The target was a universal stress protein from Alphaproteobacteria.

Target sequence: MYKKIIVAMALDHGIGAKALDVARSLKADGGEIYAVHVYEPLQGSVSAFVSEEAVNNALQKVKDALAERTRDAADVEGVLLKGHSGRAIADHAREVGADCIIIGSHKPGLRDFLIGSTAARVMRHAHCSVHLLR

Starting minibinder: DDDDDDLIFHRVPLPPMSFAEYVELARRIRRLFAGEYPAGLIHLPDGRYELVLGFRPEDRRPVAALVARFRRAVRETVRAIQ

Backbone model:
């Protein structure tokens, strides 16, 4: 049983509820669950045309989506990280002393034997247990 | 040791076990191999589990021997848990 669990959340598909259920099954009494999403900041290829209002609106939509995924889960705290997915997740787990990372690798329709690049990076860099959901 | 994607992953199917037994197995296997090789537990859609162990290509000891050691550790740990 784990005391501090990070659940890596993609906000564009439905694996999140299953991942939270797995986290609850793995959590020790009094343990914590953090639903973590990683976003990459806007790249300014035409940065002169991107208003602060547009950036804030896009960021707010990401925050709202994360809150929606955790709305009915009072035992889960949503966390938004900035950076590269696999590395940012592993680094955050180390910073907060997490003892478990749960991450999905979803490739519908194929019996994929490959480990996804995000999951591989998490496994490579994590100091703690990693659970991969298929 | 740069962040290359050069790991070779070996997956070991596991016998039926309770969910609590899979958690304990994963914990013990990680302790046995901690700091030497990346390891994880795969949750399959049909409710089965696999362990996965990562190797770097420059770890040119016979991969078969490492795999055999890994499989033996898994078997012994399963026996101790069940």
């Amino acid at each position: 049983m784990y005391k501090k669990i990070i659940v890596a959340m993609a906000l564009d598909h439905g694996i999140g509820a299953k991942a939270l259920d797995v986290a609850r099954s793995l959590k020790a009494d009094g343990g914590e669950i953090y639903a973590v999403h990683v976003y990459e900041p806007l790249q300014g290829s035409v940065s002169a045309f991107v208003s602060e209002e547009a950036v804030n609106n896009a960021l707010q939509k990401v925050k709202d989506a994360l809150a929606e995924r955790t709305r009915d889960a009072a035992d889960v705290e949503g966390v938004l990280l900035k950076g590269h997915s696999g590395r940012a997740i592993a680094d955050h787990a180390r910073e907060v002393g997490a003892d478990c990372i749960i991450i999905g690798s979803h490739k519908p329709g194929l019996r994929d034997f490959l480990i996804g690049s995000t999951a591989a990076r998490v496994m490579r860099h994590a100091h703690c247990s990693v659970h991969l959901l298929r | 040791d740069d962040d290359d994607d050069d790991l070779i992953f070996h997956r070991v199917p596991l016998p039926p076990m309770s969910f609590a037994e899979y958690v304990e197995l994963a914990r013990r296997i990680r302790r046995l191999f901690a700091g030497e090789y990346p390891a994880g537990l795969i949750h399959l859609p049909d409710g089965r589990y696999e362990l996965v162990l990562g190797f770097r290509p420059e770890d040119r000891r016979p991969v078969a021997a490492l795999v055999a050691r890994f499989r033996r550790a898994v078997r012994e740990t399963v026996r101790a848990i069940q």

All structures and binding outcomes here are computed predictions, and none has been checked by experiment.

The first binder mutant, D3S/L44K/P45L, was predicted to be neutral. In a loop, L45 added packing on target K18 and a backbone hydrogen bond with target R134, while K44 remained peripheral. S3 lost the salt bridge to target R124, possibly cancelling those additions. The starting design remained the running best.

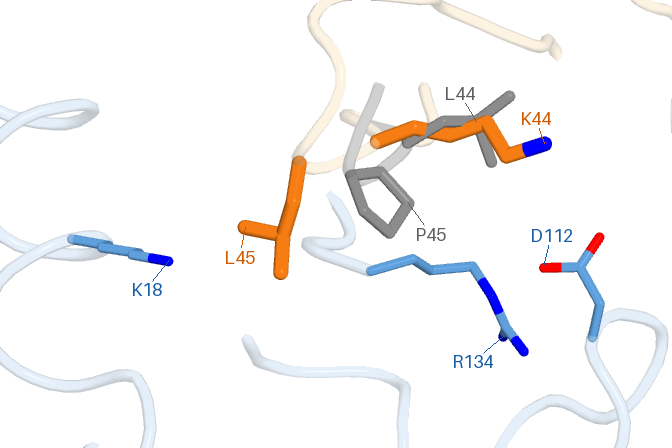
P45L and L44K near target K18, D112 and R134, with old side chains gray, new ones orange and target residues blue. Here and below, any dashes link polar atoms that lie close in one sampled model; a bond that most other predictions lack is treated as absent in the text.

P13V/F19P/H43G left predicted binding about level and was set aside. In strand 2, G43 gave up contacts with target H131, L133 and R134 but stayed backbone-paired with target L132. In helix 1, P19 touched target M1 instead of S25 and L26, while V13 lay outside the interface. The contacts did not explain why these losses were tolerated.

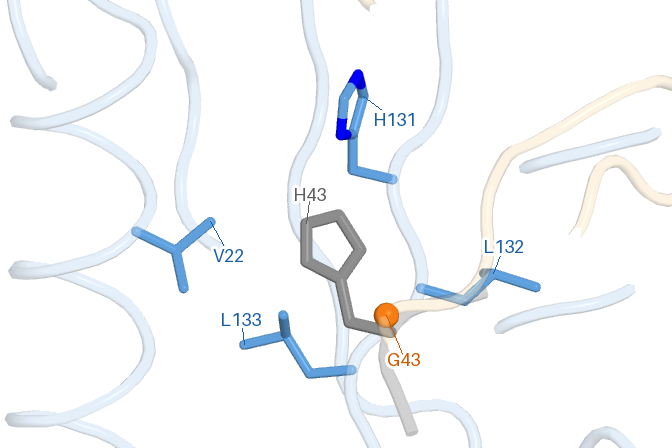
H43G beside target H131, L132 and L133.

A34T/Y37F/G40A was predicted to strengthen binding and became the running best. Where G40 in strand 2 had only grazed the target, alanine packed against target M123, V130 and L132. Neither loop mutation made steady contact, so a methyl filling this hydrophobic patch was the likeliest cause, though it was not tested alone. Binder R30 also gained a salt bridge to target D99.

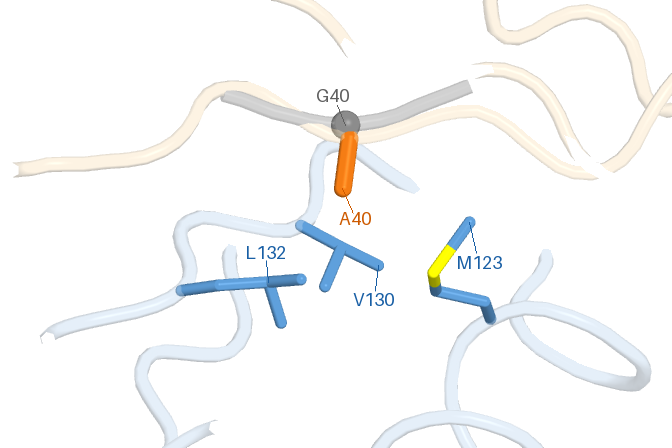
G40A beside target M123, V130 and L132.

R11Y/H43D was inferior by the score and was dropped. In strand 1, Y11 traded packing on target F113 for a hydrogen bond to its backbone and contact with target I115. D43 kept the strand pairing but lost the hydrogen bond to target H131. Glycine had lost that bond too, so a charge beside hydrophobic target L133 may have mattered more.

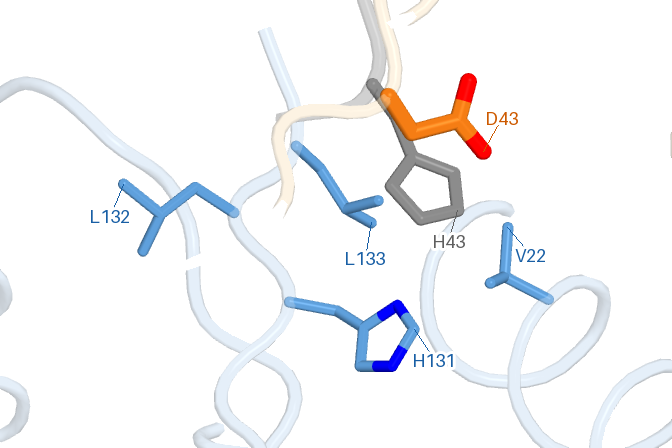
H43D near target H131, L132 and L133.

F19P/R30A/R56A gave a predicted loss. Truncating R30 in helix 1 removed its salt bridge to target D99 and its packing on target Y2, although binder R27 and V23 took over those partners. P19 drew away from target S25 and L26, and loop residue A56 from target R124. The thinner packing may have accounted for the result.

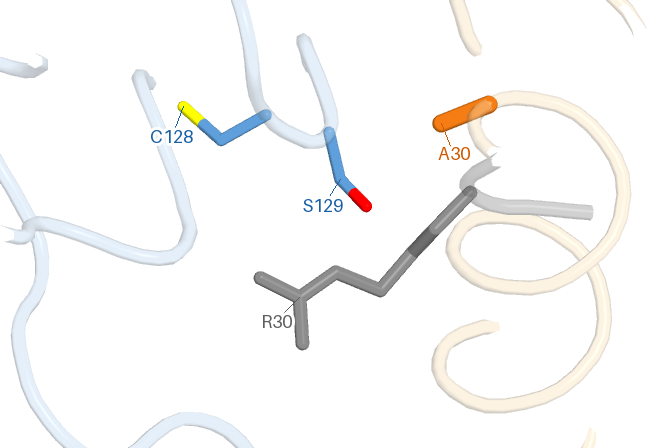
R30A near target C128 and S129, with the old binder laid onto the new pose.

F9W/F19P/H43L was predicted to improve binding, and all three mutations were carried forward. In strand 1, the larger W9 ring kept target I115, A120 and M123 and also reached F113. L43 lost the hydrogen bond to target H131 but preserved the strand pairing and offered target L133 a nonpolar neighbour. P19 made only faint contact, so better hydrophobic matching at positions 9 and 43 seemed the more plausible source.

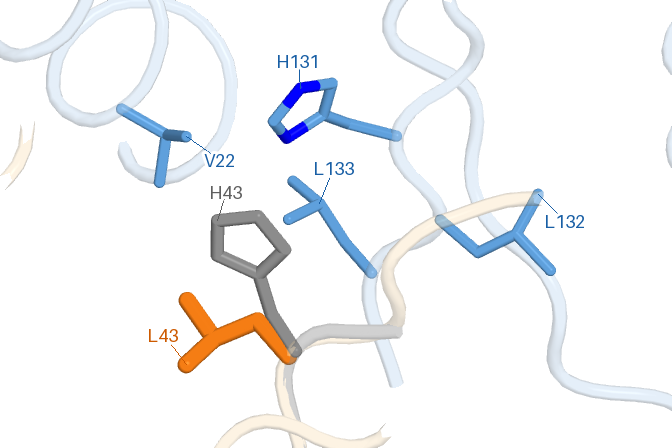
H43L among target V22, H131, L132 and L133.

Y22F/I42V/L44E was predicted to weaken binding sharply. In strand 2, the shorter V42 still met target L132 and R134 but no longer reached F113, and a new salt bridge from E44 to target R134 did not compensate. Binder position 22 had no steady target contact, so any cost of removing its hydroxyl may have arisen within the binder.

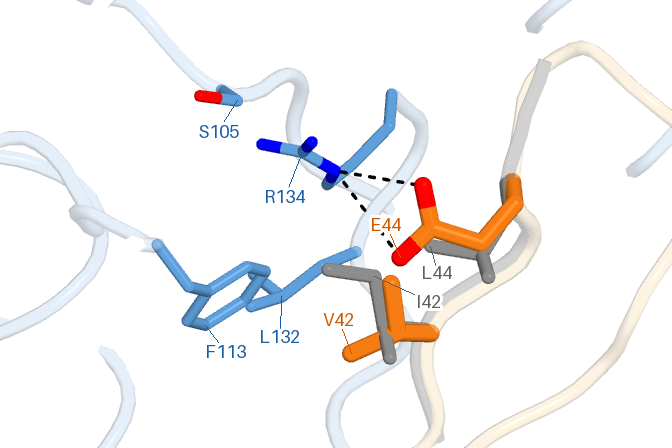
I42V and L44E near target F113, L132 and R134.

D1N/D4E/P45E was predicted to be neutral and was not kept. E4 retained the salt bridge to target R121 while its packing moved from target A120 and R121 to R124. E45 rested on target R134 as proline had, and N1 stayed free. These loop positions appeared tolerant.

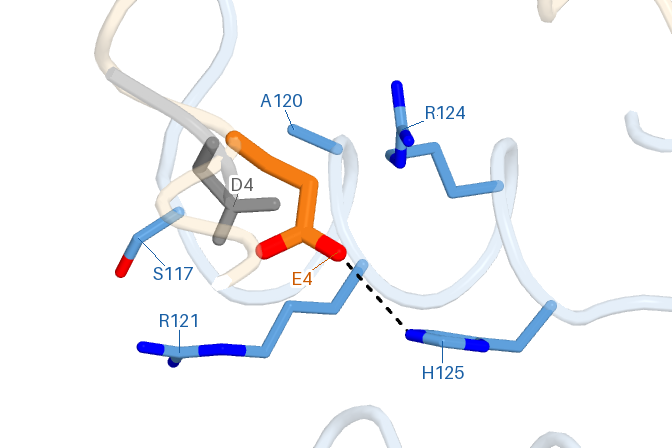
D4E near target A120, R121 and R124.

V23A/P38L produced a predicted gain and became the running best. L38 in strand 2 added target A120 to the M123 and R124 that proline had covered. In helix 1, A23 gave up target M1 and L26 but formed a backbone hydrogen bond to target Y2. The smaller side chain may have let the helix settle, since binder A26 now packed on target H131, which also gained a hydrogen bond from binder Y49. Neither mutation was tested alone.

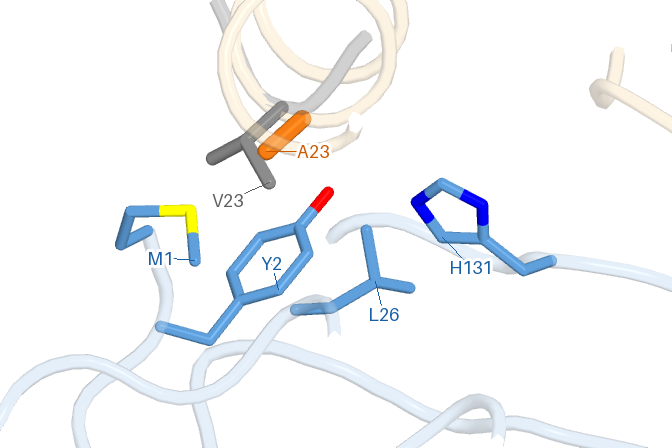
V23A among target M1, Y2, L26 and H131.

A26G/A40G was predicted to be deleterious. Each mutation removed a methyl from the interface: G26 only brushed target H131, and G40 lost the packing on target M123, V130 and L132. This fitted the earlier reading of A40, although glycine could also have loosened the helix or strand.

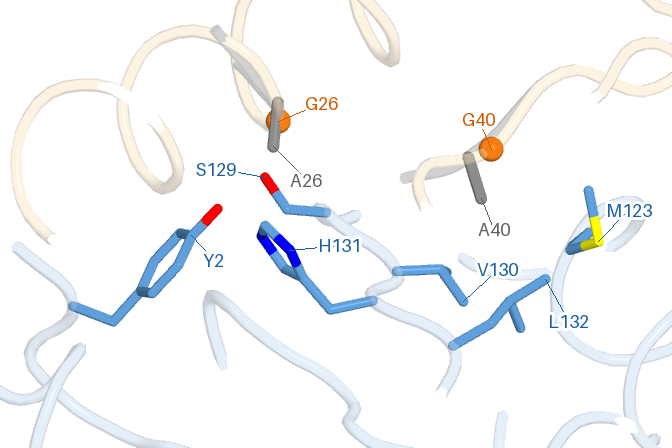
A26G and A40G near target M123, V130, H131 and L132.

A20R/Y22F/F55Y was far inferior by the score. R20 in helix 1 gained packing on target M1, F22 stayed at the fringe of target H131, and Y55 in strand 3 made no steady contact. These local changes explained little. Elsewhere, binder A26 and Y49 both lost hold of target H131, suggesting an indirect shift in the fit.

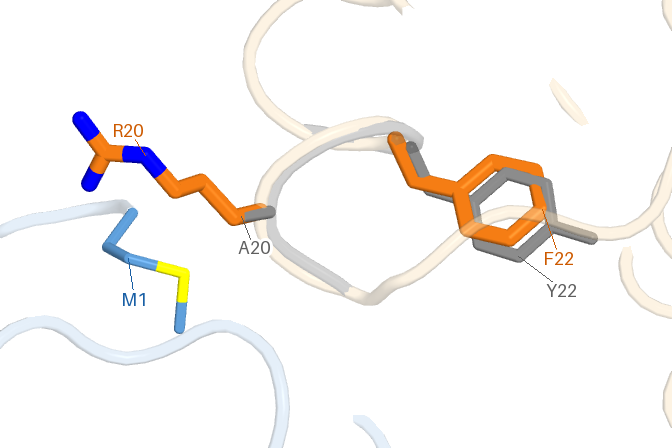
Y22F and A20R with target M1.

R30A/L44E was predicted to impair binding severely. In the running best, R30 hydrogen-bonded to the backbone of target H127 and C128 and lay along target H127 to S129. Alanine was too short to do either. E44 again formed a salt bridge to target R134 without rescuing the mutant, and a cost of its own could not be excluded.

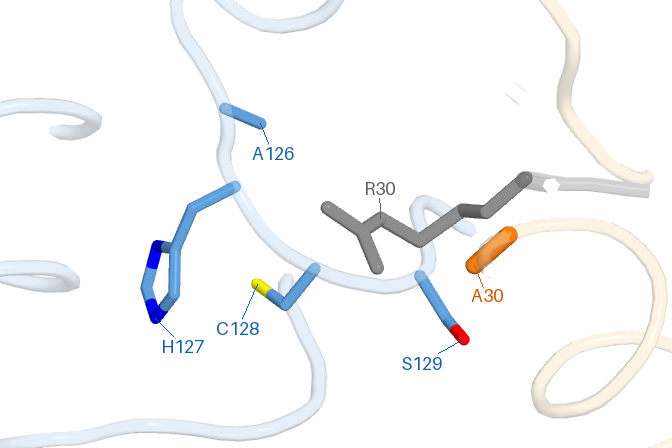
R30A beside target H127, C128 and S129.

R11P/Y22F brought a large predicted loss. R11 had leaned on target F113, but the mutant could not be placed reliably, so its contacts were unknown. Proline lacks a backbone amide hydrogen and may have disrupted strand 1, though its effect could not be separated from that of Y22F.

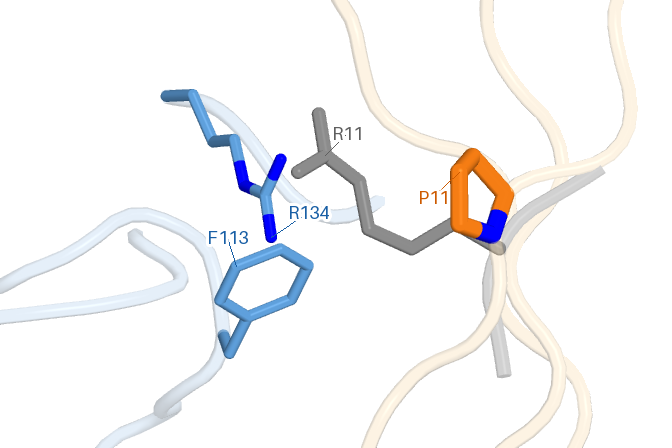
R11P with target F113 and R134.

A23V/R30A/V52I was predicted to be strongly deleterious. A30 again let go of the target H127 and C128 backbone. V23 regained target M1 and L26 but lost the hydrogen bond to target Y2, and binder A26 left target H131. I52 in strand 3 kept contact with target F113 while binder W9 lost it, so several changes may have contributed.

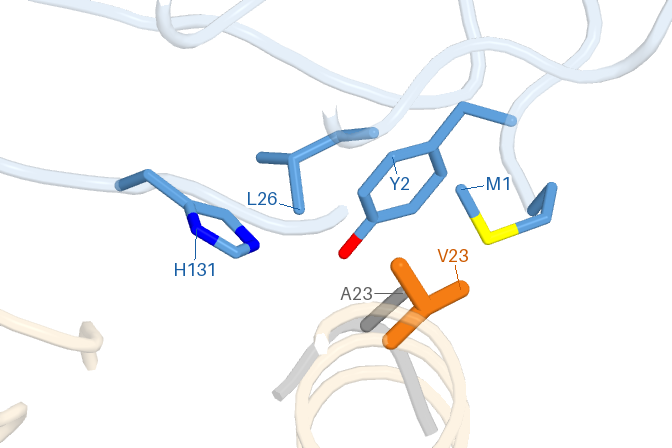
A23V among target M1, Y2, L26 and H131.

R11P/Y22F/A40G was predicted to weaken binding greatly. No trustworthy model of the complex emerged. G40 lacked the methyl that had met target M123, V130 and L132, but the other two mutations had already sufficed for a large predicted loss.

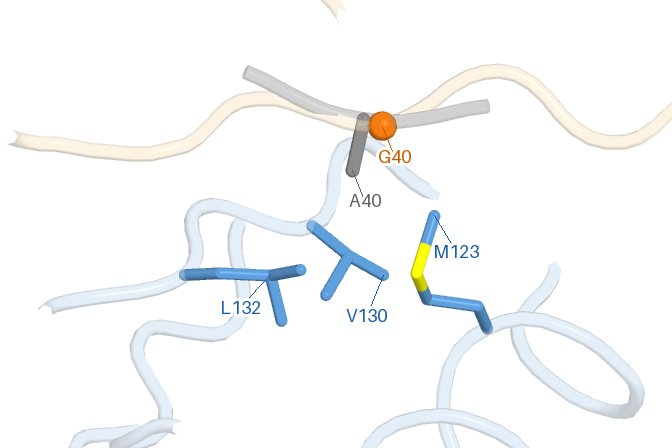
A40G with target M123, V130 and L132.

A23V/I29T/I42V fell far below the running best by the score. V42 again missed target F113, and the return of V23 again coincided with binder A26 leaving target H131. Position 29 made no steady target contact, but a polar threonine there may have disturbed the packing of helix 1 within the binder.

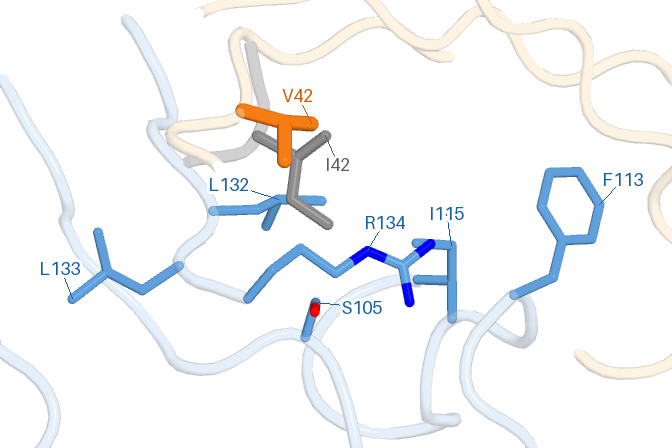
I42V near target F113, L132 and R134.

The best design overall was therefore the V23A/P38L mutant, which carried F9W/F19P/V23A/A34T/Y37F/P38L/G40A/H43L relative to the start. It was far superior to the starting design by the score, and its interface was predicted with confidence.

Final sequence: DDDDDDLIWHRVPLPPMSPAEYAELARRIRRLFTGEFLAALILLPDGRYELVLGFRPEDRRPVAALVARFRRAVRETVRAIQ

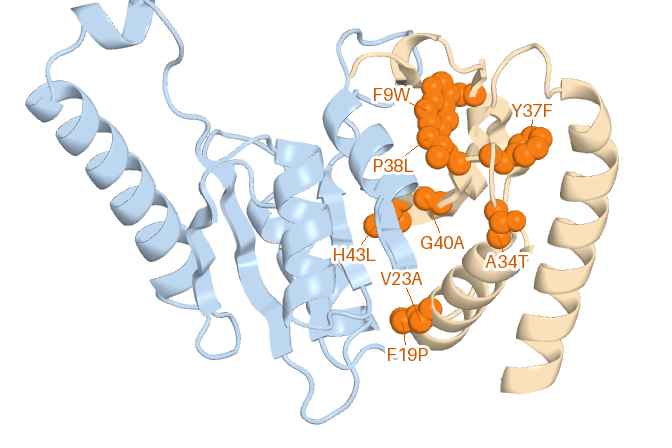
The final complex, with the target pale blue, the binder pale orange and side chains that differ from the start as orange spheres.

The predictions favored a binder whose strand 2 paired, through L41 and L43, with the backbone of target L132 and R134. Around that pairing they favored nonpolar side chains sized to the site: a large aromatic at 9 and leucine at 38 over target A120 and M123, alanine at 40, isoleucine at 42 reaching target F113, and leucine at 43 against target L133. On helix 1, they favored alanines at 23 and 26, close to target Y2 and H131, and arginine at 30 bonding to the backbone of target H127 and C128.

Mutants that truncated binder R30, shortened I42, restored V23, put glycine at 26 and 40, or placed proline at 11 or an acid at 43 or 44 were all disfavored. So was every mutant containing Y22F, despite that residue's scant target contact. Because mutations always came in groups, these preferences for individual positions remained inferences.